The target was ClpS, the adapter protein of the ATP-dependent Clp protease, from Chloroflexota; the sequence used may represent a single domain. Its binding site combined a helical surface with neighboring β-strands. All structures and outcomes described here were model-based predictions, untested by experiment.

Target sequence: MSASDVWHETDTGRETGTDFDEAIEPRVKVFIHNDDVTPYDFVVIILQRFFGLNLLQAEHVTYIAHVSGRAYVTTLPKSEAEKRVGQAHFAAGLEGYPLTFTIEPE

Starting design, a 94-residue minibinder: MEEKARKLAEEVKRELSRKNLEVMRAHLQVFVSELEEKGEDFEEVKRQFRRSVVLNLDLPKEEAEELVSKIISSAKNGEEFIELLRLIRKLIPH

On the target, Leu56, Gln57, His60, Tyr63, Ile64, Val67 and Ser68 formed the helical part of the site, and Lys29, Phe31, Arg70, Ala71 and Tyr72 the strand part. The binder laid helix 2 along the helical surface, while its helix 3 reached the strands, where binder Asn56 hydrogen-bonded to the backbone of target Tyr72. Each design was built from the current lead, initially the starting design, and compared with it.

## Design 1: A26V/E40S/R51K

The A26V/E40S/R51K variant was predicted to bind the target far worse. No reliable complex emerged, leaving only the old contacts to interpret. Binder Ala26 had rested against target Tyr63, and Arg51, in helix 3, had lain against target Tyr72 while forming a salt bridge with Glu106. Glu40, in a binder loop, had no persistent partner. A branched valine may have crowded Tyr63, or lysine may have been a poor substitute for arginine's flat guanidinium group, but the effects could not be separated.

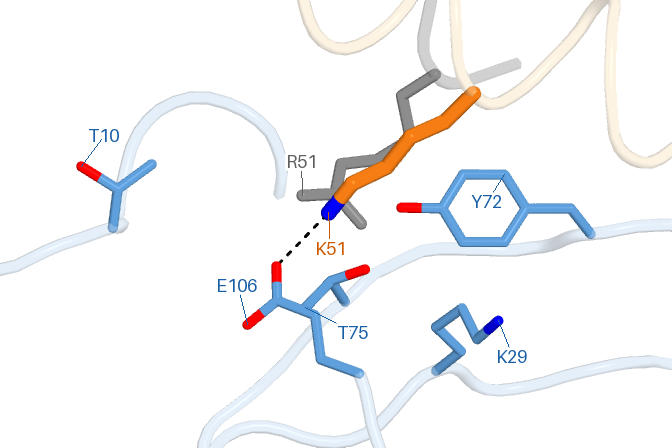
R51K near target Lys29, Tyr72 and Glu106, with the old side chain in gray, the new one in orange and target residues in blue. These views use one predicted model apiece and draw its polar contacts as dashes; the description keeps to bonds found in a majority of the models.

## Design 2: S33G

The S33G variant showed essentially unchanged predicted binding. In helix 2, serine and glycine alike only grazed target Leu56, suggesting that the hydroxyl contributed little. Elsewhere, binder His27 gained a hydrogen bond to target His60 and binder Lys38 met target Asn54, while binder Lys19 left target Val67. The mutation was not retained.

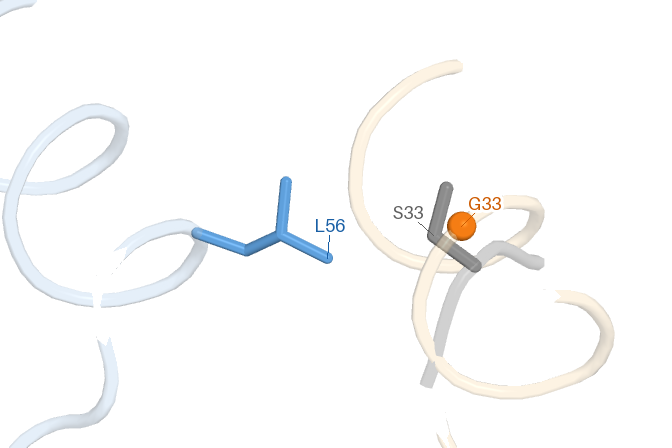
S33G beside target Leu56.

## Design 3: S33M

When introduced into the binder, S33M severely impaired predicted binding. Methionine might have been expected to extend serine's marginal contact with the hydrophobic target Leu56, yet the variant could not be placed on the target with confidence. The contacts offered no explanation, and the starting design remained the current lead.

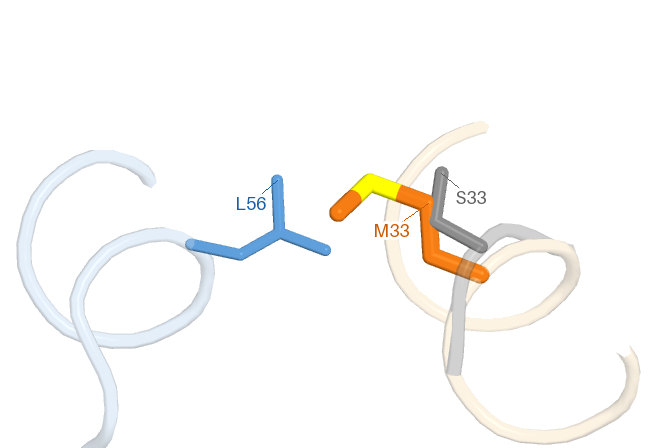
S33M beside target Leu56, with the variant laid onto the earlier design's pose.

## Design 4: V23F/H27D/E40T

Adding V23F/H27D/E40T was expected to make binding much weaker. The binding mode became uncertain. In helix 2 of the current lead, Val23 touched target Ile64, and His27 fitted against target His60 and Ile64; loop position 40 made no lasting contact. Phenylalanine may have been too bulky at position 23, and aspartate would have put a charge beside the nonpolar Ile64. Neither possibility was examined alone.

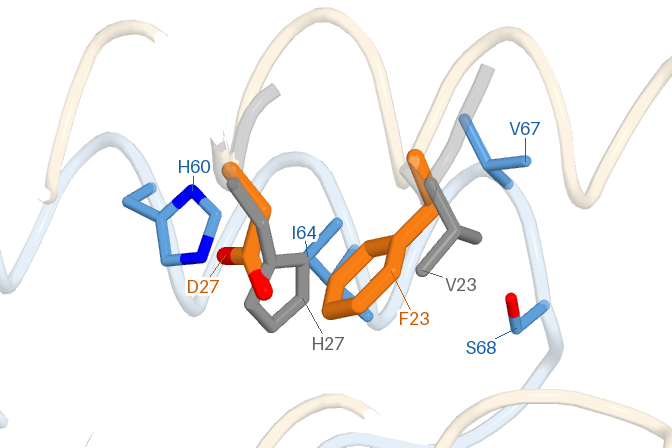
H27D and V23F near target His60, Ile64, Val67 and Ser68, with the variant superimposed on the earlier pose.

## Design 5: V30L/E40M/E44H

With V30L/E40M/E44H, the binder was predicted to hold the target less well. Val30, in helix 2, had contacted target Leu56 and His60. Leucine instead met His60 and Ile64, and the binder shifted on the site. Met40 found no regular partner, and His44, in helix 3, lacked the faint contact that glutamate had made with target Glu9. Losing the contact with Leu56 was a plausible cost, although the accompanying mutations may have contributed.

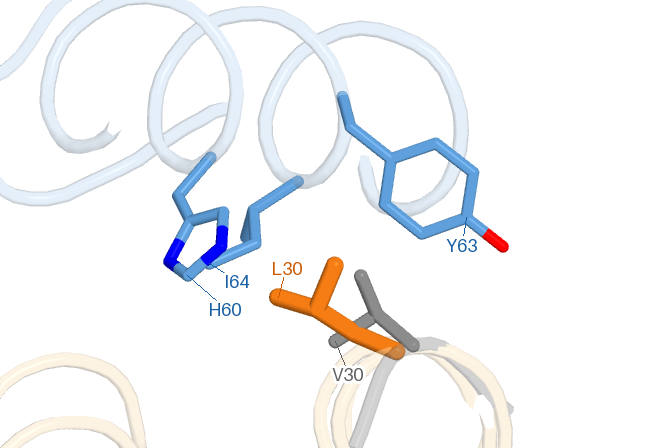
V30L near target His60, Tyr63 and Ile64, with the old binder laid onto the new pose.

## Design 6: F31L

The F31L variant showed far poorer predicted binding. Binder Phe31, in helix 2, had leaned on Trp7 near the target's amino terminus, and with leucine no dependable pose was found. The aromatic ring may have been needed against the indole, or to support the binder's own helices. Keeping the position hydrophobic was apparently insufficient.

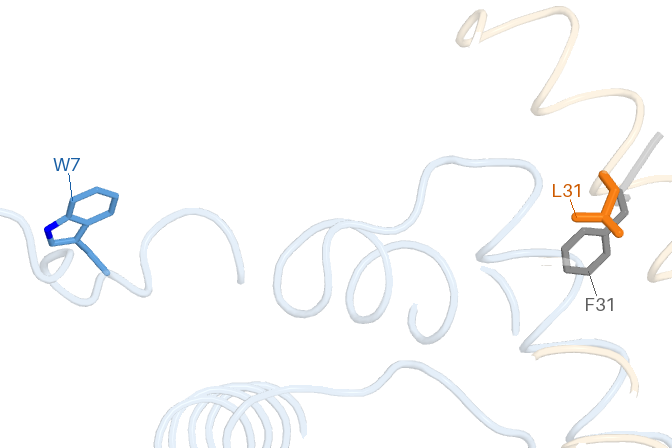
F31L beside target Trp7.

## Design 7: E22S/E40M/Q48I

In the model, introducing E22S/E40M/Q48I greatly impaired binding. No well-defined complex remained. Binder Glu22, in helix 2, had lain against target Val67, and Gln48, in helix 3, against target Trp7, while Glu40 had no stable contact. Serine may have been too short to cover Val67 as glutamate's methylene groups had, and isoleucine changed both shape and polarity near Trp7. The loss could not be assigned to any single mutation.

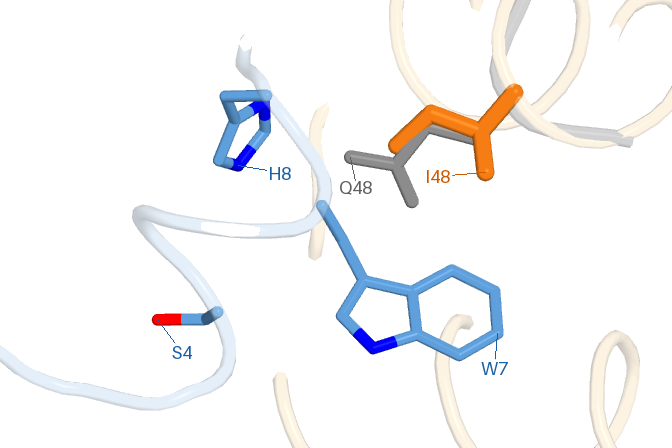
Q48I near target Ser4, Trp7 and His8, with the variant placed in the earlier pose.

## Design 8: Q48E

Adding Q48E to the binder was expected to make binding tighter. Glutamine had contacted target Trp7, whereas the similarly shaped but charged glutamate had no consistent partner on the target. The contacts therefore did not explain the gain, though they suggested that this particular contact with Trp7 was dispensable. The variant became the current lead, and Glu48 was carried forward.

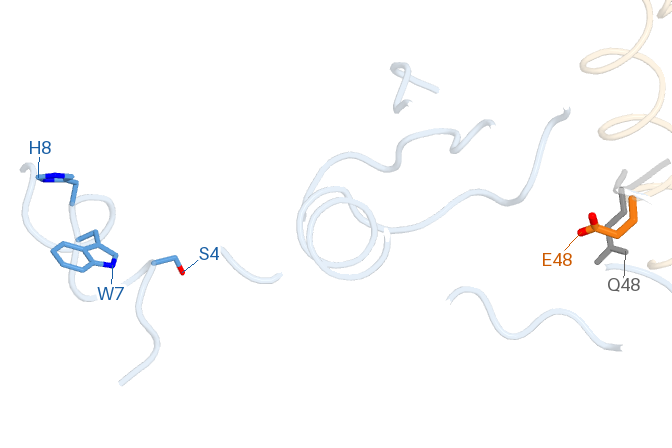
Q48E near target Ser4, Trp7 and His8.

## Design 9: E43P

The E43P variant was computed to bind about as well as the current lead. Neither glutamate nor proline at this helix 3 position engaged the target. Proline usually disrupts helices, but may have been accommodated here, close to the preceding loop. The mutation was not kept.

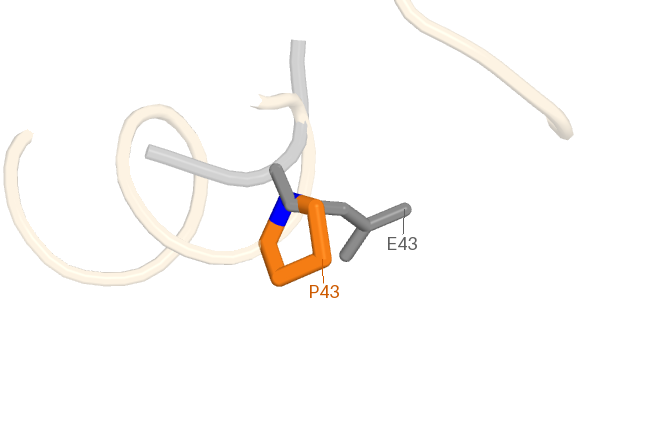
E43P, with no target residue close enough to be drawn.

## Design 10: V23M/A26Y/H27T

The V23M/A26Y/H27T variant showed poorer binding in the predictions. Binder Met23 gave up valine's contact with target Ile64 and merely brushed His60, Tyr63 and Ser68. Tyr26 kept alanine's contact with target Tyr63, and also lay against His60 and hydrogen-bonded to its backbone. Thr27 preserved histidine's packing and hydrogen bond with target His60 but no longer reached Ile64.

The binder moved, bringing its Glu48 to target Tyr72 and its Arg51 to target Thr75. Meanwhile, binder Glu22 left target Val67, and binder Glu34 lost a hydrogen bond to target Asn54. The new interactions apparently did not compensate for poorer coverage of the nonpolar Ile64 and Val67.

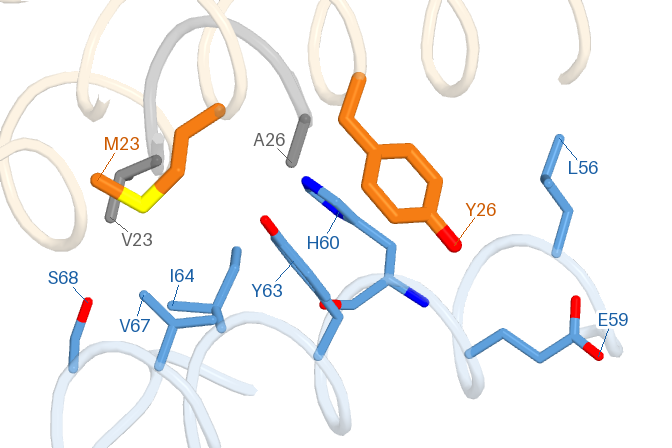
A26Y and V23M among target His60, Tyr63, Ile64, Val67 and Ser68.

## Design 11: V30P/E34Q/E37D

When introduced together, V30P/E34Q/E37D were predicted to impair binding severely. The variant had no convincing placement on the target. All three mutations lay in helix 2, where Val30 had contacted target Leu56 and His60, Glu34 had hydrogen-bonded to target Asn54 and rested on Leu56 and Gln57, and Glu37 had skimmed Leu56. Proline, which lacks a backbone amide hydrogen, could have distorted the middle of this helix, though its effect was not isolated.

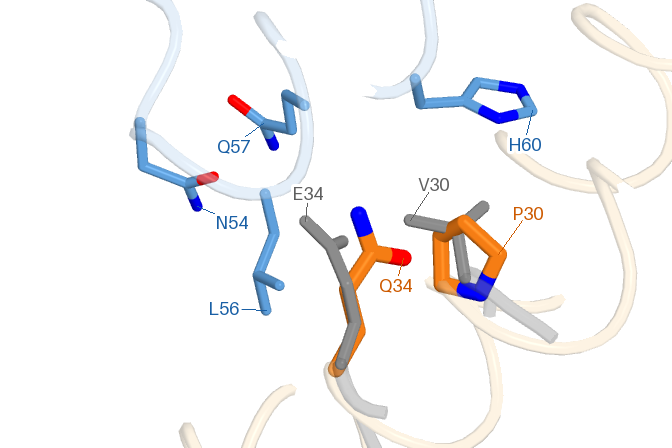
E34Q and V30P near target Asn54, Leu56, Gln57 and His60, with the variant laid onto the earlier pose.

## Design 12: L55E

Adding L55E was expected to weaken binding greatly. Leu55, in helix 3, had sat against target Lys29 and Tyr72. Glutamate kept both contacts and formed a salt bridge with Lys29, but the binder changed position. Its Gln29 and Val30 now met target Tyr63, while its Glu22, Val23 and His27 lost their packing against target Val67, Ile64 and His60, respectively. The attractive charge pair thus seemed to come at the expense of the fit along helix 2.

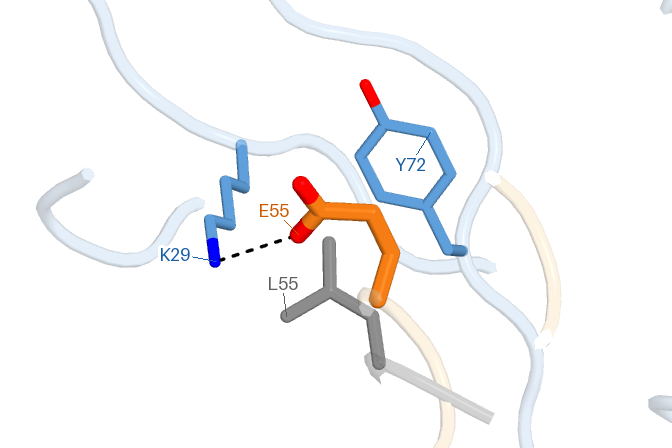
L55E beside target Lys29 and Tyr72.

## Design 13: L55Q

The L55Q variant was modelled as binding the target far worse. Glutamine hydrogen-bonded to target Lys29 and stayed against Tyr72, but the pose again shifted. Binder Ala26 moved from target Tyr63 to Val67, binder Val30 reached Tyr63, and binder Phe31 met target His60. Binder Glu22 and Val23 lost their hold on Val67 and Ile64. Since a neutral side chain behaved much like glutamate, charge alone was unlikely to be responsible; both residues may have fitted this spot poorly in the current lead.

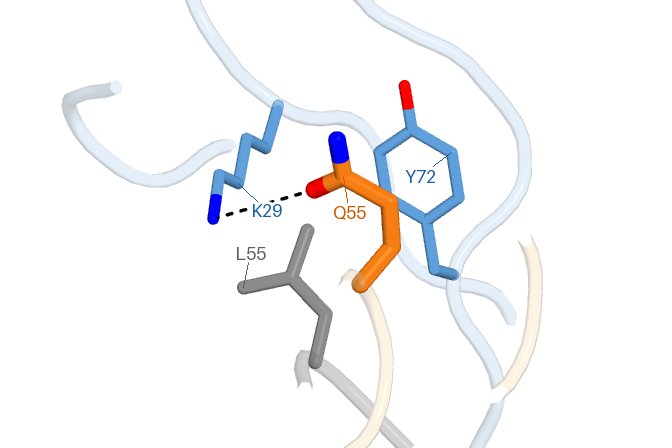
L55Q beside target Lys29 and Tyr72.

## Design 14: S52N

The S52N variant showed much poorer computed binding. Binder Ser52, in helix 3, had only lightly touched target His60 and Tyr72, and asparagine left the complex without a credible pose. Space between these rings may have been too limited for the larger amide. A faint contact did not necessarily mean room to grow.

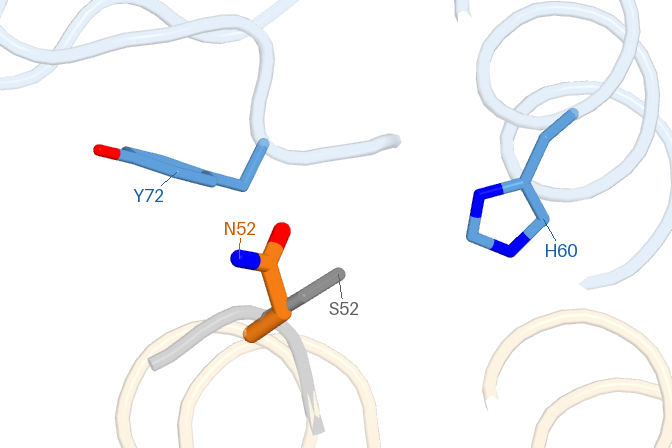
S52N near target His60 and Tyr72.

## Design 15: V30F/S33R/L55N

When introduced into the binder, V30F/S33R/L55N improved predicted binding. Phe30 kept valine's contacts with target Leu56 and His60 and extended to Gln57. Arg33 settled against target Leu56, which serine had scarcely reached. Asn55 replaced leucine's packing against target Lys29 with a hydrogen bond and remained against Tyr72. Binder Lys19 also met target Ser68, and binder Asn56 gained packing against Tyr72, although binder Glu34 lost its hydrogen bond to target Asn54.

Fuller coverage around Leu56 may have helped, and the shorter asparagine may have reached Lys29 without displacing helix 2. No mutation could be credited individually. All three were carried forward with Q48E in the new current lead.

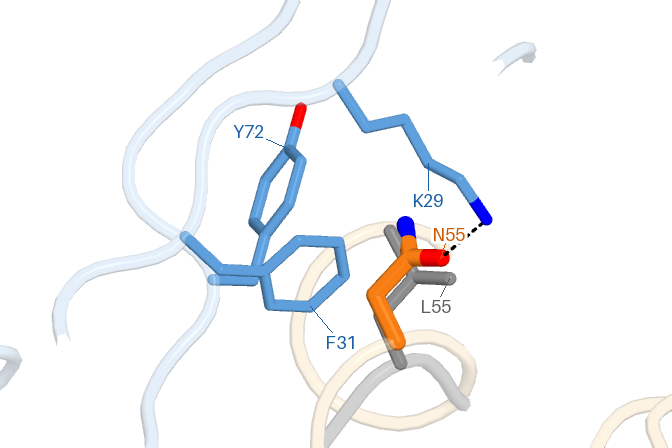
L55N near target Lys29, Phe31 and Tyr72.

## Design 16: E22N/A26S/N55Q

Adding E22N/A26S/N55Q was expected to make binding weaker. Binder Glu22 had hydrogen-bonded to target Tyr63 and lain against Tyr63 and Val67; the shorter asparagine maintained none of these contacts. Ser26 traded alanine's packing on Tyr63 for glancing contacts with target Tyr63, Ile64 and Val67. Gln55 retained asparagine's interactions with target Lys29 and Tyr72. The visible losses thus lay in helix 2, although glutamine's earlier result left it under suspicion too. The mutations were discarded.

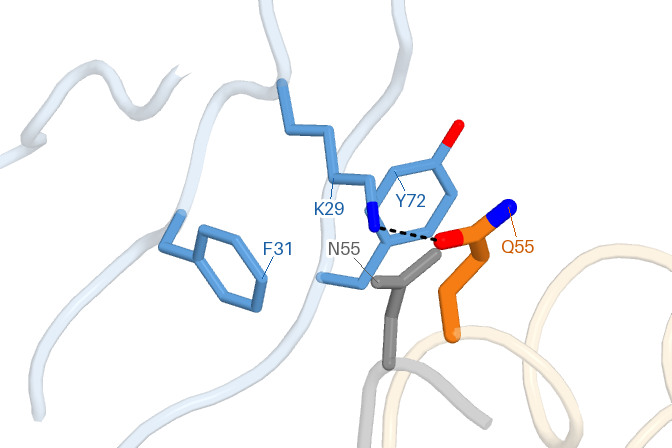
N55Q near target Lys29, Phe31 and Tyr72.

## What the target favored

The best design overall was design 15, which differed from the start by V30F/S33R/Q48E/L55N. It was predicted to bind better than the starting design, with a confidently modelled interface.

Final sequence: MEEKARKLAEEVKRELSRKNLEVMRAHLQFFVRELEEKGEDFEEVKREFRRSVVNNLDLPKEEAEELVSKIISSAKNGEEFIELLRLIRKLIPH

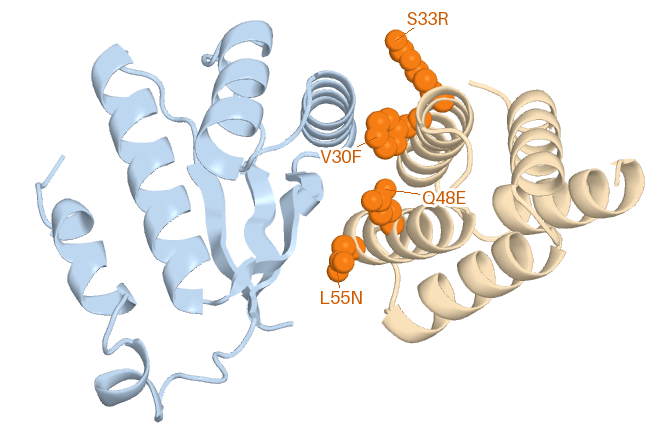
The whole final complex, with the target in pale blue, the binder in pale orange and side chains that differ from the start as orange spheres.

The predictions favored close coverage of the target's helical surface by binder helix 2: a long glutamate at position 22 against Tyr63 and Val67, a small alanine at 26 against Tyr63, and histidine at 27 spanning His60 and Ile64. An aromatic Phe30 and a long Arg33 covered the Leu56 end, while Lys19 met Ser68 at the other. In helix 3, Arg51, Asn55 and Asn56 gathered around target Tyr72, with the short amides hydrogen-bonding to target Lys29 and the Tyr72 backbone. Most of these preferences rested on contacts and combined mutations. Single mutations supported glutamate at 48 and keeping the binder's aromatic Phe31 and small Ser52.

The predictions disfavored methionine at 33, glutamate or glutamine at 55, and combinations that shortened residue 22, placed proline within helix 2 or uncovered target Ile64 and Val67. New hydrogen bonds and salt bridges brought no net predicted benefit when helix 2 lost its fit to the target.